# A minibinder for a DUF4145 domain, side chain by side chain

A tyrosine on a helix of the DUF4145 domain-containing protein from a Phycisphaerae bacterium offers a binder a broad aromatic surface. The rest of the site mixes alanines, leucines and methionines with polar and charged residues.

Target: MSENPEEKLLPARSTVERHFYLMVLQCGKCGRGPFTLVSTEQTPDGREDLWYIRCRQCQQGQCLRFDREKLAVDEATNIASDLPEVNPTDHPSELIDVGQWLALFYSILNAAANQQDRKEAQRLGYEATLCLEEALKFYRDDNELPGERAVWVQASRERLKEHPEMFVRQKLLAMREKLPNIEMMRQAMRKNENLAQVDGKKTRWWNRWFHRNGDIE

Starting 94-residue minibinder: MKITDDEDVEDVFIKKYKDLKNELIEEIIEELEKLLKKGKNSIKKMISLLELLFILLSRDGKYNGKLGGLGISKKQKKRLEKVLEEFEKLEKKE

In silico complex, binder last:
């Protein structure tokens, strides 16, 4: 008998990665998503974060259990940053597979290209680049195609089977080369350091692309 | 009168995002056009490419039946309309 999937302890390396996971997680009831975060709590032993989430399509609620021992960044500083880190290690994600990282990349790239606020477009472009960098971590030993252990979501396996050309390491590198260098993005965003909200209003980057369908929070 | 250096950098970055998106869309449309010539043996590949294309075109990654306002050129729009018409014909013969 398999374990209840909602009981699985999820190995995100940052709160930022957890939010990316909500963007790609399929709803068990309606098959769609994405999910929004309703509330969080920490277990009394301090080992887990419980995230209560809700599907934007059907409103189905569920709880995700995240392993706090997997966190690799200072979350308070990272969440407040305009230059967040997803995964500071050189190891690929254990939570989001290469196909999901690429789908995130395409979706966020589209959002960046369509954004009329220049500062927000810059931020979205940086976030798209983070997703592409996470995808590239799956290409250890310079393999040109991801191995079987790099794709575990059925949709990703189907995309790899039907369009292996979209997963070629050289194509991902070519896409990265056509984007601004990530360090140049960081430098440009630091020059815009006055974007801090002195009146206490803050807009979290993951809320912005969940709002691509309007003012839904 | 003159654009500042910070605005020039932002415009360069944004242009790179738009150019890459457009290049990817062009590549996908070209591949769809090639797959149409191969007939019904390529329907699954075309469905998968169309899903990817609509991630790049729409805010929620889904096609809502309209191509207006998707941020593609008129030439690309016409090519995509023809692809979708021909795909529907191919799918109905199945």
């Amino acid at each position: 008998m398999s374990e209840n999937p909602e009981e699985k302890l999820l190995p995100a390396r940052s709160t930022v990665e957890r939010h990316f996971y909500l963007m790609v997680l399929q709803c068990g009831k309606c098959g769609r998503g994405p999910f929004t975060l309703v509330s969080t709590e920490q277990t009394p032993d301090g080992r887990e974060d419980l995230w209560y989430i809700r599907c934007r399509q059907c409103q189905q609620g569920q709880c995700l259990r995240f392993d706090r021992e997997k966190l690799a960044v200072d979350e308070a500083t990272n969440i407040a940053s305009d230059l967040p880190e997803v995964n500071p290690t050189d190891h690929p994600s254990e939570l989001i597979d290469v196909g999901q990282w690429l789908a995130l990349f395409y979706s966020i790239l589209n959002a960046a290209a369509n954004q009329q606020d220049r500062k927000e477009a810059q931020r979205l472009g940086y976030e798209a680049t983070l997703c592409l960098e996470e995808a590239l971590k799956f290409y250890r030993d310079d393999n040109e195609l991801p191995g079987e252990r790099a794709v575990w979501v059925q949709a990703s396996r189907e995309r790899l089977k039907e369009h292996p050309e979209m997963f070629v390491r050289q194509k991902l590198l070519a896409m990265r080369e056509k984007l601004p260098n990530i360090e140049m993005m960081r430098q440009a965003m630091r020059k815009n350091e006055n974007l801090a909200q002195v009146d206490g209003k803050k807009t979290r980057w993951w809320n912005r692309w969940f709002h691509r369908n309007g003012d839904i929070e | 009168m003159k654009i500042t250096d910070d605005e020039d950098v932002e415009d360069v970055f944004i242009k790179k995002y738009k150019d890459l998106k457009n290049e990817l869309i062009e590549e996908i449309i070209e591949e769809l056009e090639k797959l149409l010539k191969k007939g019904k043996n390529s329907i699954k590949k075309m469905i998968s490419l169309l899903e990817l294309l609509f991630i790049l075109l729409s805010r929620d990654g889904k096609y809502n039946g309209k191509l207006g306002g998707l941020g593609i050129s008129k030439k690309q729009k016409k090519r995509l309309e023809k692809v979708l018409e021909e795909f529907e014909k191919l799918e109905k013969k199945e």

Every structure and binding effect here is predicted, not measured.

That tyrosine, target Y106, meets L24 on the binder's first helix and L52, I55 and L56 on its second. Each variant is built on, and compared with, the best design so far.

## 1. L20F and L57E

Binder L20, on helix 1, rests against target L109, M175, K178 and L179, while L57, on helix 2, grazes target N110. The variant underperforms in silico and is dropped. F20 also reaches target F105, but binder L24 loses target M175 and binder K21 loses its hydrogen bond to N110. The ring may crowd its neighbours, although E57 could share the blame.

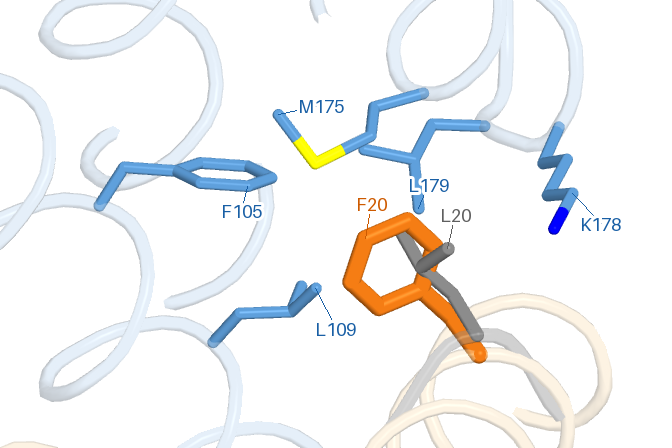
L20F, old side chain gray and new orange, with target F105, L109 and M175 in blue. These views use one predicted model apiece and draw its polar contacts as dashes; the text follows the consensus of the predictions, so the two can differ.

## 2. I14Y and I55E

On helix 1, I14 contacts target R118 and A121; I55 lies against target Y106 and S107. Predicted binding is about the same, so the starting design stays. Y14 hydrogen-bonds to the backbone of target A113, while E55 trades its packing for a salt bridge with target R159. A gain and a loss may cancel.

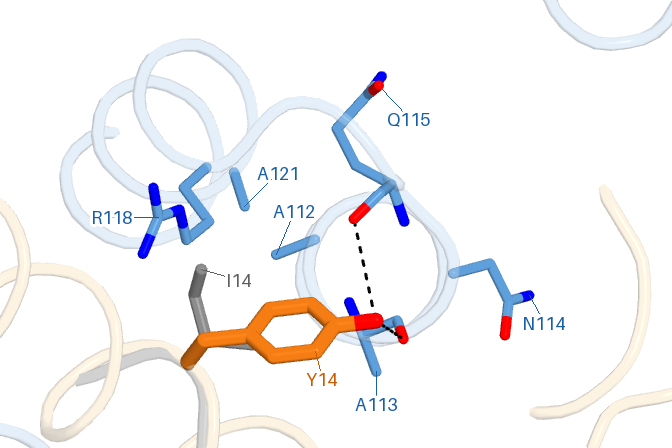
I14Y with target A113, R118 and A121.

## 3. E7D, F13I and K16Y

Along helix 1, E7 brushes target R118, F13 meets target P180, M184, M185 and A188, and K16 leans on P180. The variant is expected to be a weaker binder and is set aside. I13 keeps only P180 and M184, Y16 spreads onto target K178, L179 and M184, and D7 has no lasting partner. The added contacts probably cannot make up for the missing phenyl ring.

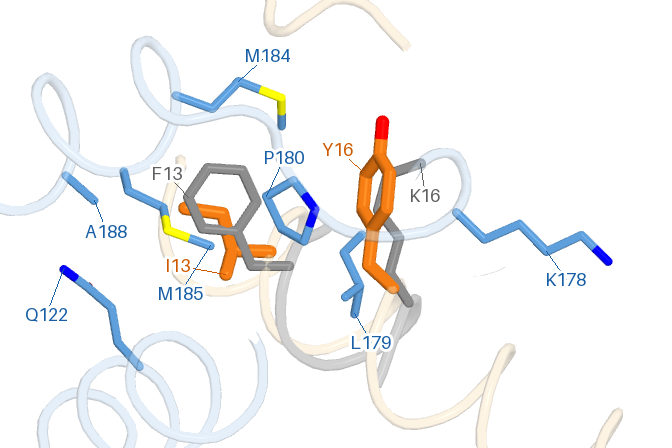
F13I and K16Y near target P180, M184 and M185.

## 4. R59P and D60G

In a binder loop, R59 rests on target R212 and D60 skims it. The variant performs similarly in silico and is not kept. P59 only grazes target N110 and G60 has no stable contact, suggesting that packing on R212 contributes little.

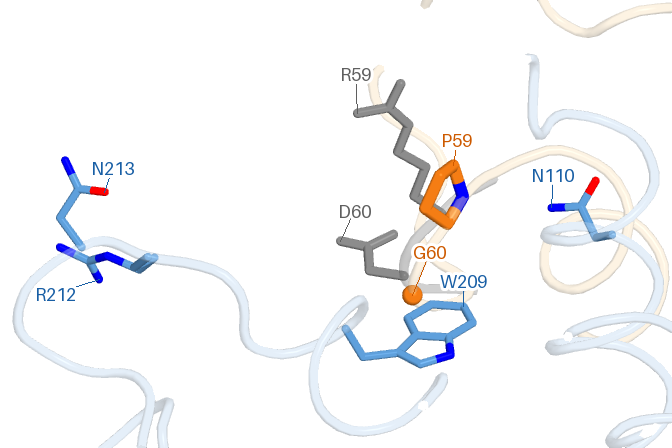
R59P and D60G with target N110 and R212.

## 5. K44E, S48P and L57M

These helix 2 residues touch the target only lightly: K44 at E162, S48 at R159, E162 and H163, and L57 at N110. Predicted binding holds level, and the starting design remains. P48 settles against E162 and H163, while binder K45 gains a salt bridge with E162 but stops packing on H163. Proline's usual cost to a helix may offset any benefit.

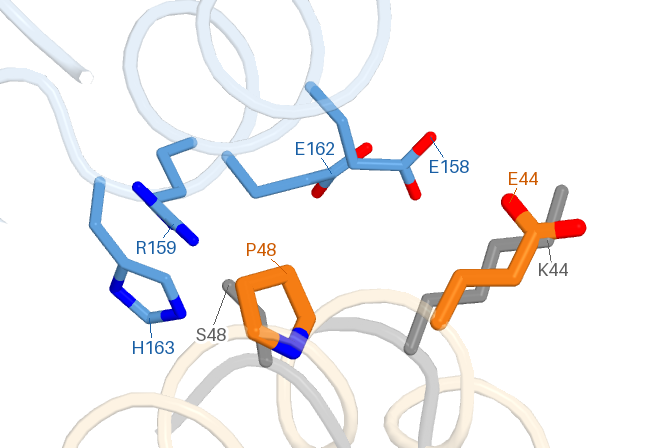
S48P and K44E beside target R159, E162 and H163.

## 6. L57S and G71Y

Binder L57 hardly reaches target N110, and loop residue G71 has no steady partner. This variant outperforms the starting design in silico and becomes the best design so far. Y71 lies against target N114, S57 remains marginal, and binder K21 gains target L109. The new aromatic contact is a plausible cause, though neither replacement is tested alone.

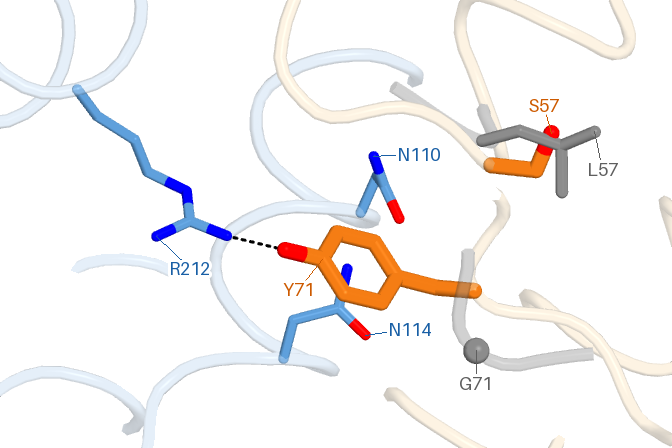
G71Y and L57S with target N110 and N114.

## 7. E10N, I14E and S58L

On helix 1, E10 pairs with target K119 and hydrogen-bonds to target N192, while I14 contacts target R118 and A121. The backbone of binder S58 hydrogen-bonds to target N110. Expected to be a far weaker binder, the variant is discarded. No reliable binding geometry emerges, so contacts cannot explain the result. Removing a salt bridge while putting charge on a nonpolar contact could be costly.

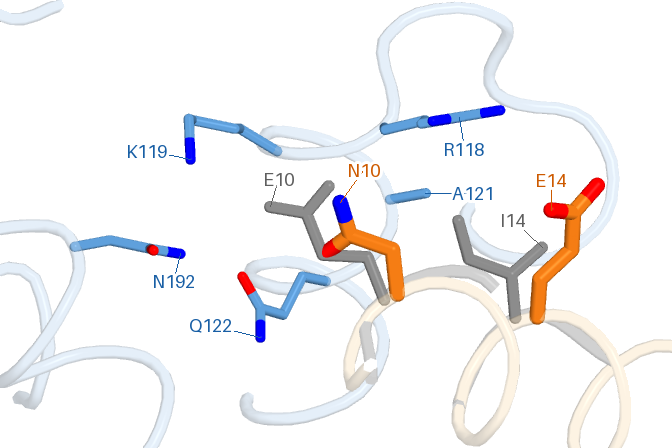
E10N and I14E, overlaid on the earlier design's pose, with target R118, K119, A121 and N192.

## 8. D11E and L52H

D11, on helix 1, forms a salt bridge with target R118, and L52 sits against target Y106 and M166. The result is a tie in silico, and neither replacement is kept. Both new residues retain those partners, which suggests some freedom in side-chain shape here.

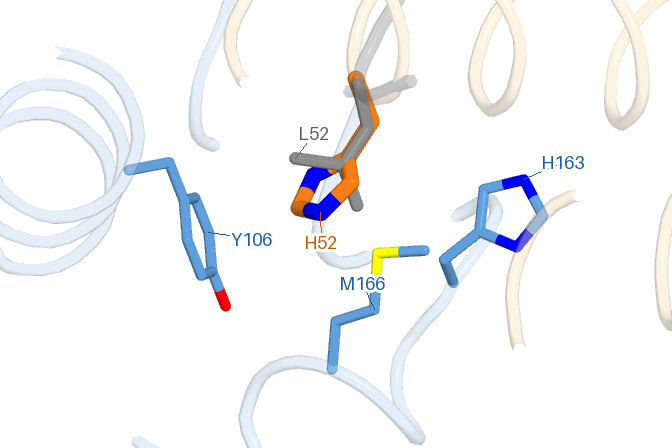
L52H against target Y106, H163 and M166.

## 9. I14Y, L52V and R59P

Binder I14 contacts target R118 and A121, L52 meets target Y106 and M166, and R59 now only brushes target R212 and N213. The variant is expected to be a stronger binder, and all three replacements are carried forward. Y14 adds packing on target A113 and a hydrogen bond to its backbone, V52 adds target R159, and P59 stays peripheral. Y14 may help now that I55 is intact, unlike in variant 2, but its companions could also contribute.

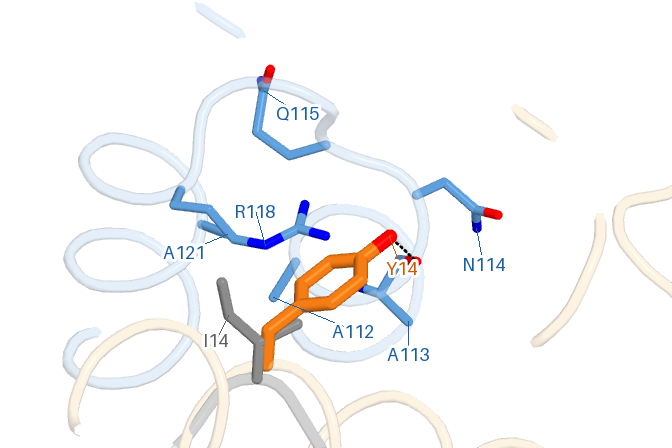
I14Y alongside target A113, R118 and A121.

## 10. Y17F and Y71Q

Y17, on helix 1, nestles among target A112, G125, L179 and P180; Y71 rests on target N114. Predicted binding scarcely changes, and the best design so far stands. F17 adds target L109, A121 and M185, while Q71 keeps N114 and hydrogen-bonds to target N110. Apparently neither the hydroxyl at 17 nor the ring at 71 is essential.

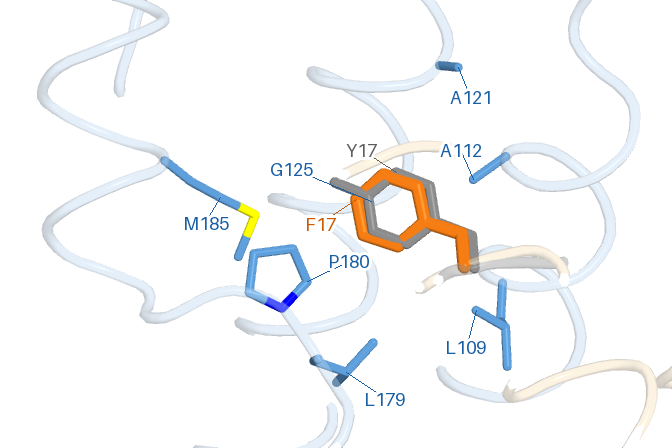
Y17F among target L109, A112, G125 and M185.

## 11. K21G, I28L and E51Q

On helix 1, K21 runs along target L109, N110 and A113, hydrogen-bonding to N110, and I28 touches target M166. On helix 2, E51 pairs with target R159. The variant underperforms badly in silico and is dropped. The binder shifts: G21 retains only glancing contacts, L28 moves to target Y106, and Q51 lacks the salt bridge. Glycine both removes packing and tends to loosen helices, making it a likely but unproven cause.

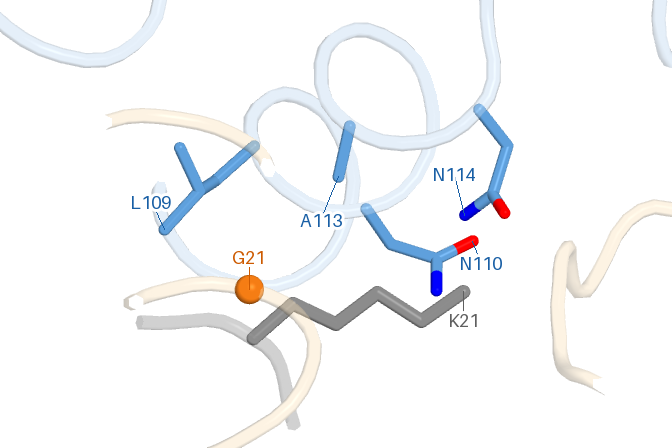
K21G with target L109, N110 and A113.

## 12. D6H, Y14F and S48T

Binder D6 pairs with target K191, Y14 hydrogen-bonds to target A113, and S48 touches target E162. This variant is expected to bind about equally well and is not adopted. H6 loses the salt bridge, F14 keeps its packing without the hydrogen bond, and T48 adds target R159 and H163. The ring at 14 may matter more than its hydroxyl, unless T48 masks a loss.

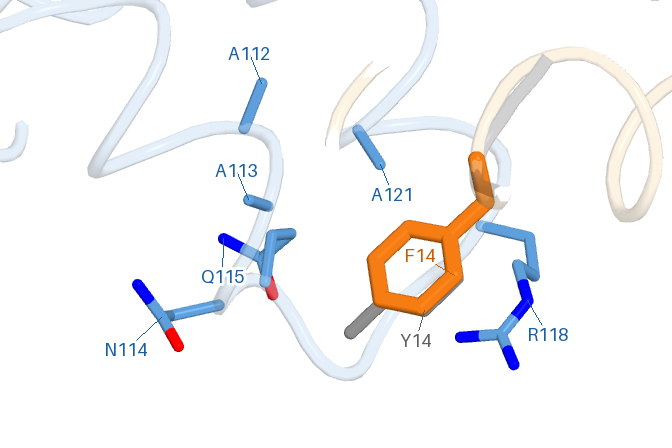
Y14F near target A113, R118 and A121.

## 13. E23P and K62I

E23, within helix 1, lies against target K178 in a salt bridge; loop residue K62 sits near the similarly charged target R32. A much weaker binder is expected, and the variant is rejected. It cannot be placed on the target with confidence. Proline plausibly disrupts the main binding helix as well as removing the charge pair.

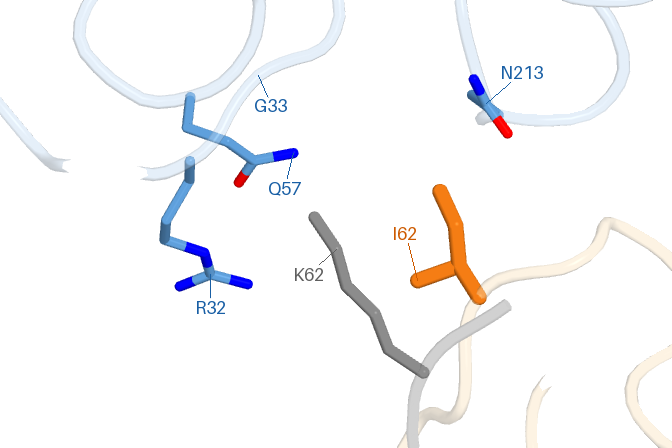
K62I with target R32 and G33.

## 14. I3Y, L20H and E27R

Near the binder's N-terminus, I3 grazes target K191. L20 occupies the patch around target L109 and M175, and E27, on the same helix, pairs with target K171. The variant underperforms by a wide margin in silico and is discarded. Its placement is too uncertain to reveal contacts. Histidine may be too polar for that patch, and arginine could repel K171.

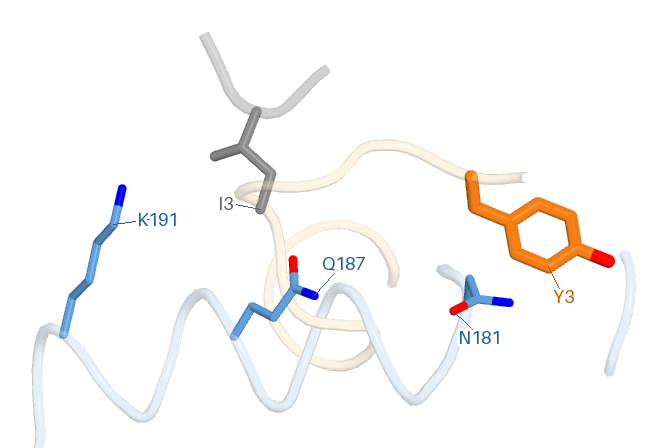
I3Y, superimposed on the earlier design's pose, with target N181, Q187 and K191.

## 15. Y17F and K62R

Binder Y17 contacts target A112, G125, L179 and P180, and K62 lies near target R32. The variant comes out even in silico and is not kept. F17 adds target L109 and M185. R62 leans on R32 and hydrogen-bonds to the backbone of target G33, but the persisting like charges may limit any gain.

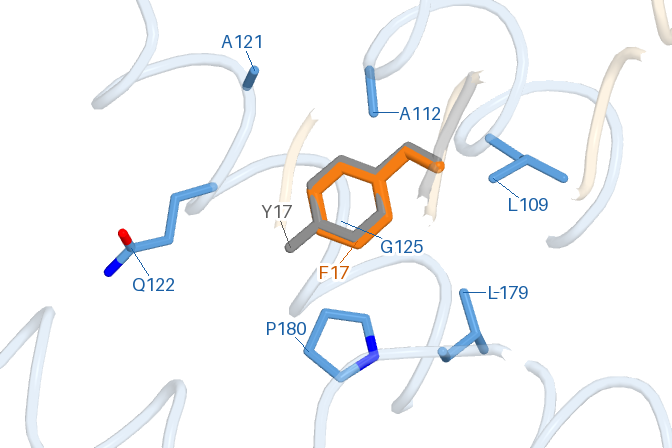
Y17F beside target L109, A112, L179 and P180.

## The final design

Variant 9 is the best overall. It carries I14Y, L52V, L57S, R59P and G71Y, and is expected to be a far stronger binder than the starting design.

Final sequence: MKITDDEDVEDVFYKKYKDLKNELIEEIIEELEKLLKKGKNSIKKMISLLEVLFILSSPDGKYNGKLGGLYISKKQKKRLEKVLEEFEKLEKKE

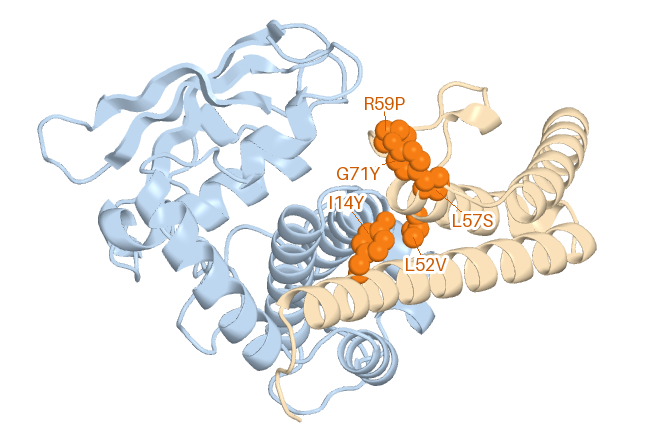
The final complex, target pale blue and binder pale orange, with side chains that differ from the start as orange spheres.

## What this target wants from a binder

The predictions favor an unbroken first helix with aromatic rings at 13, 14 and 17, facing target P180, M184, A113 and G125, and leucines at 20 and 24 against target M175. Hydroxyls at 14 and 17 appear optional. Binder K21 supplies both packing and a hydrogen bond, while acidic residues at 10, 11, 23 and 27 complement target K119, R118, K178 and K171.

On helix 2, nonpolar residues at 52, 55 and 56 cover target Y106, though 52 also tolerates histidine. At loop position 71, either tyrosine or glutamine reaches target N114.

The predictions disfavor variants with glycine or proline within helix 1, a smaller residue at 13, phenylalanine or histidine at 20, an acid at 14, or a positive charge at 27. Each of these came with other replacements, so its individual cost remains an inference.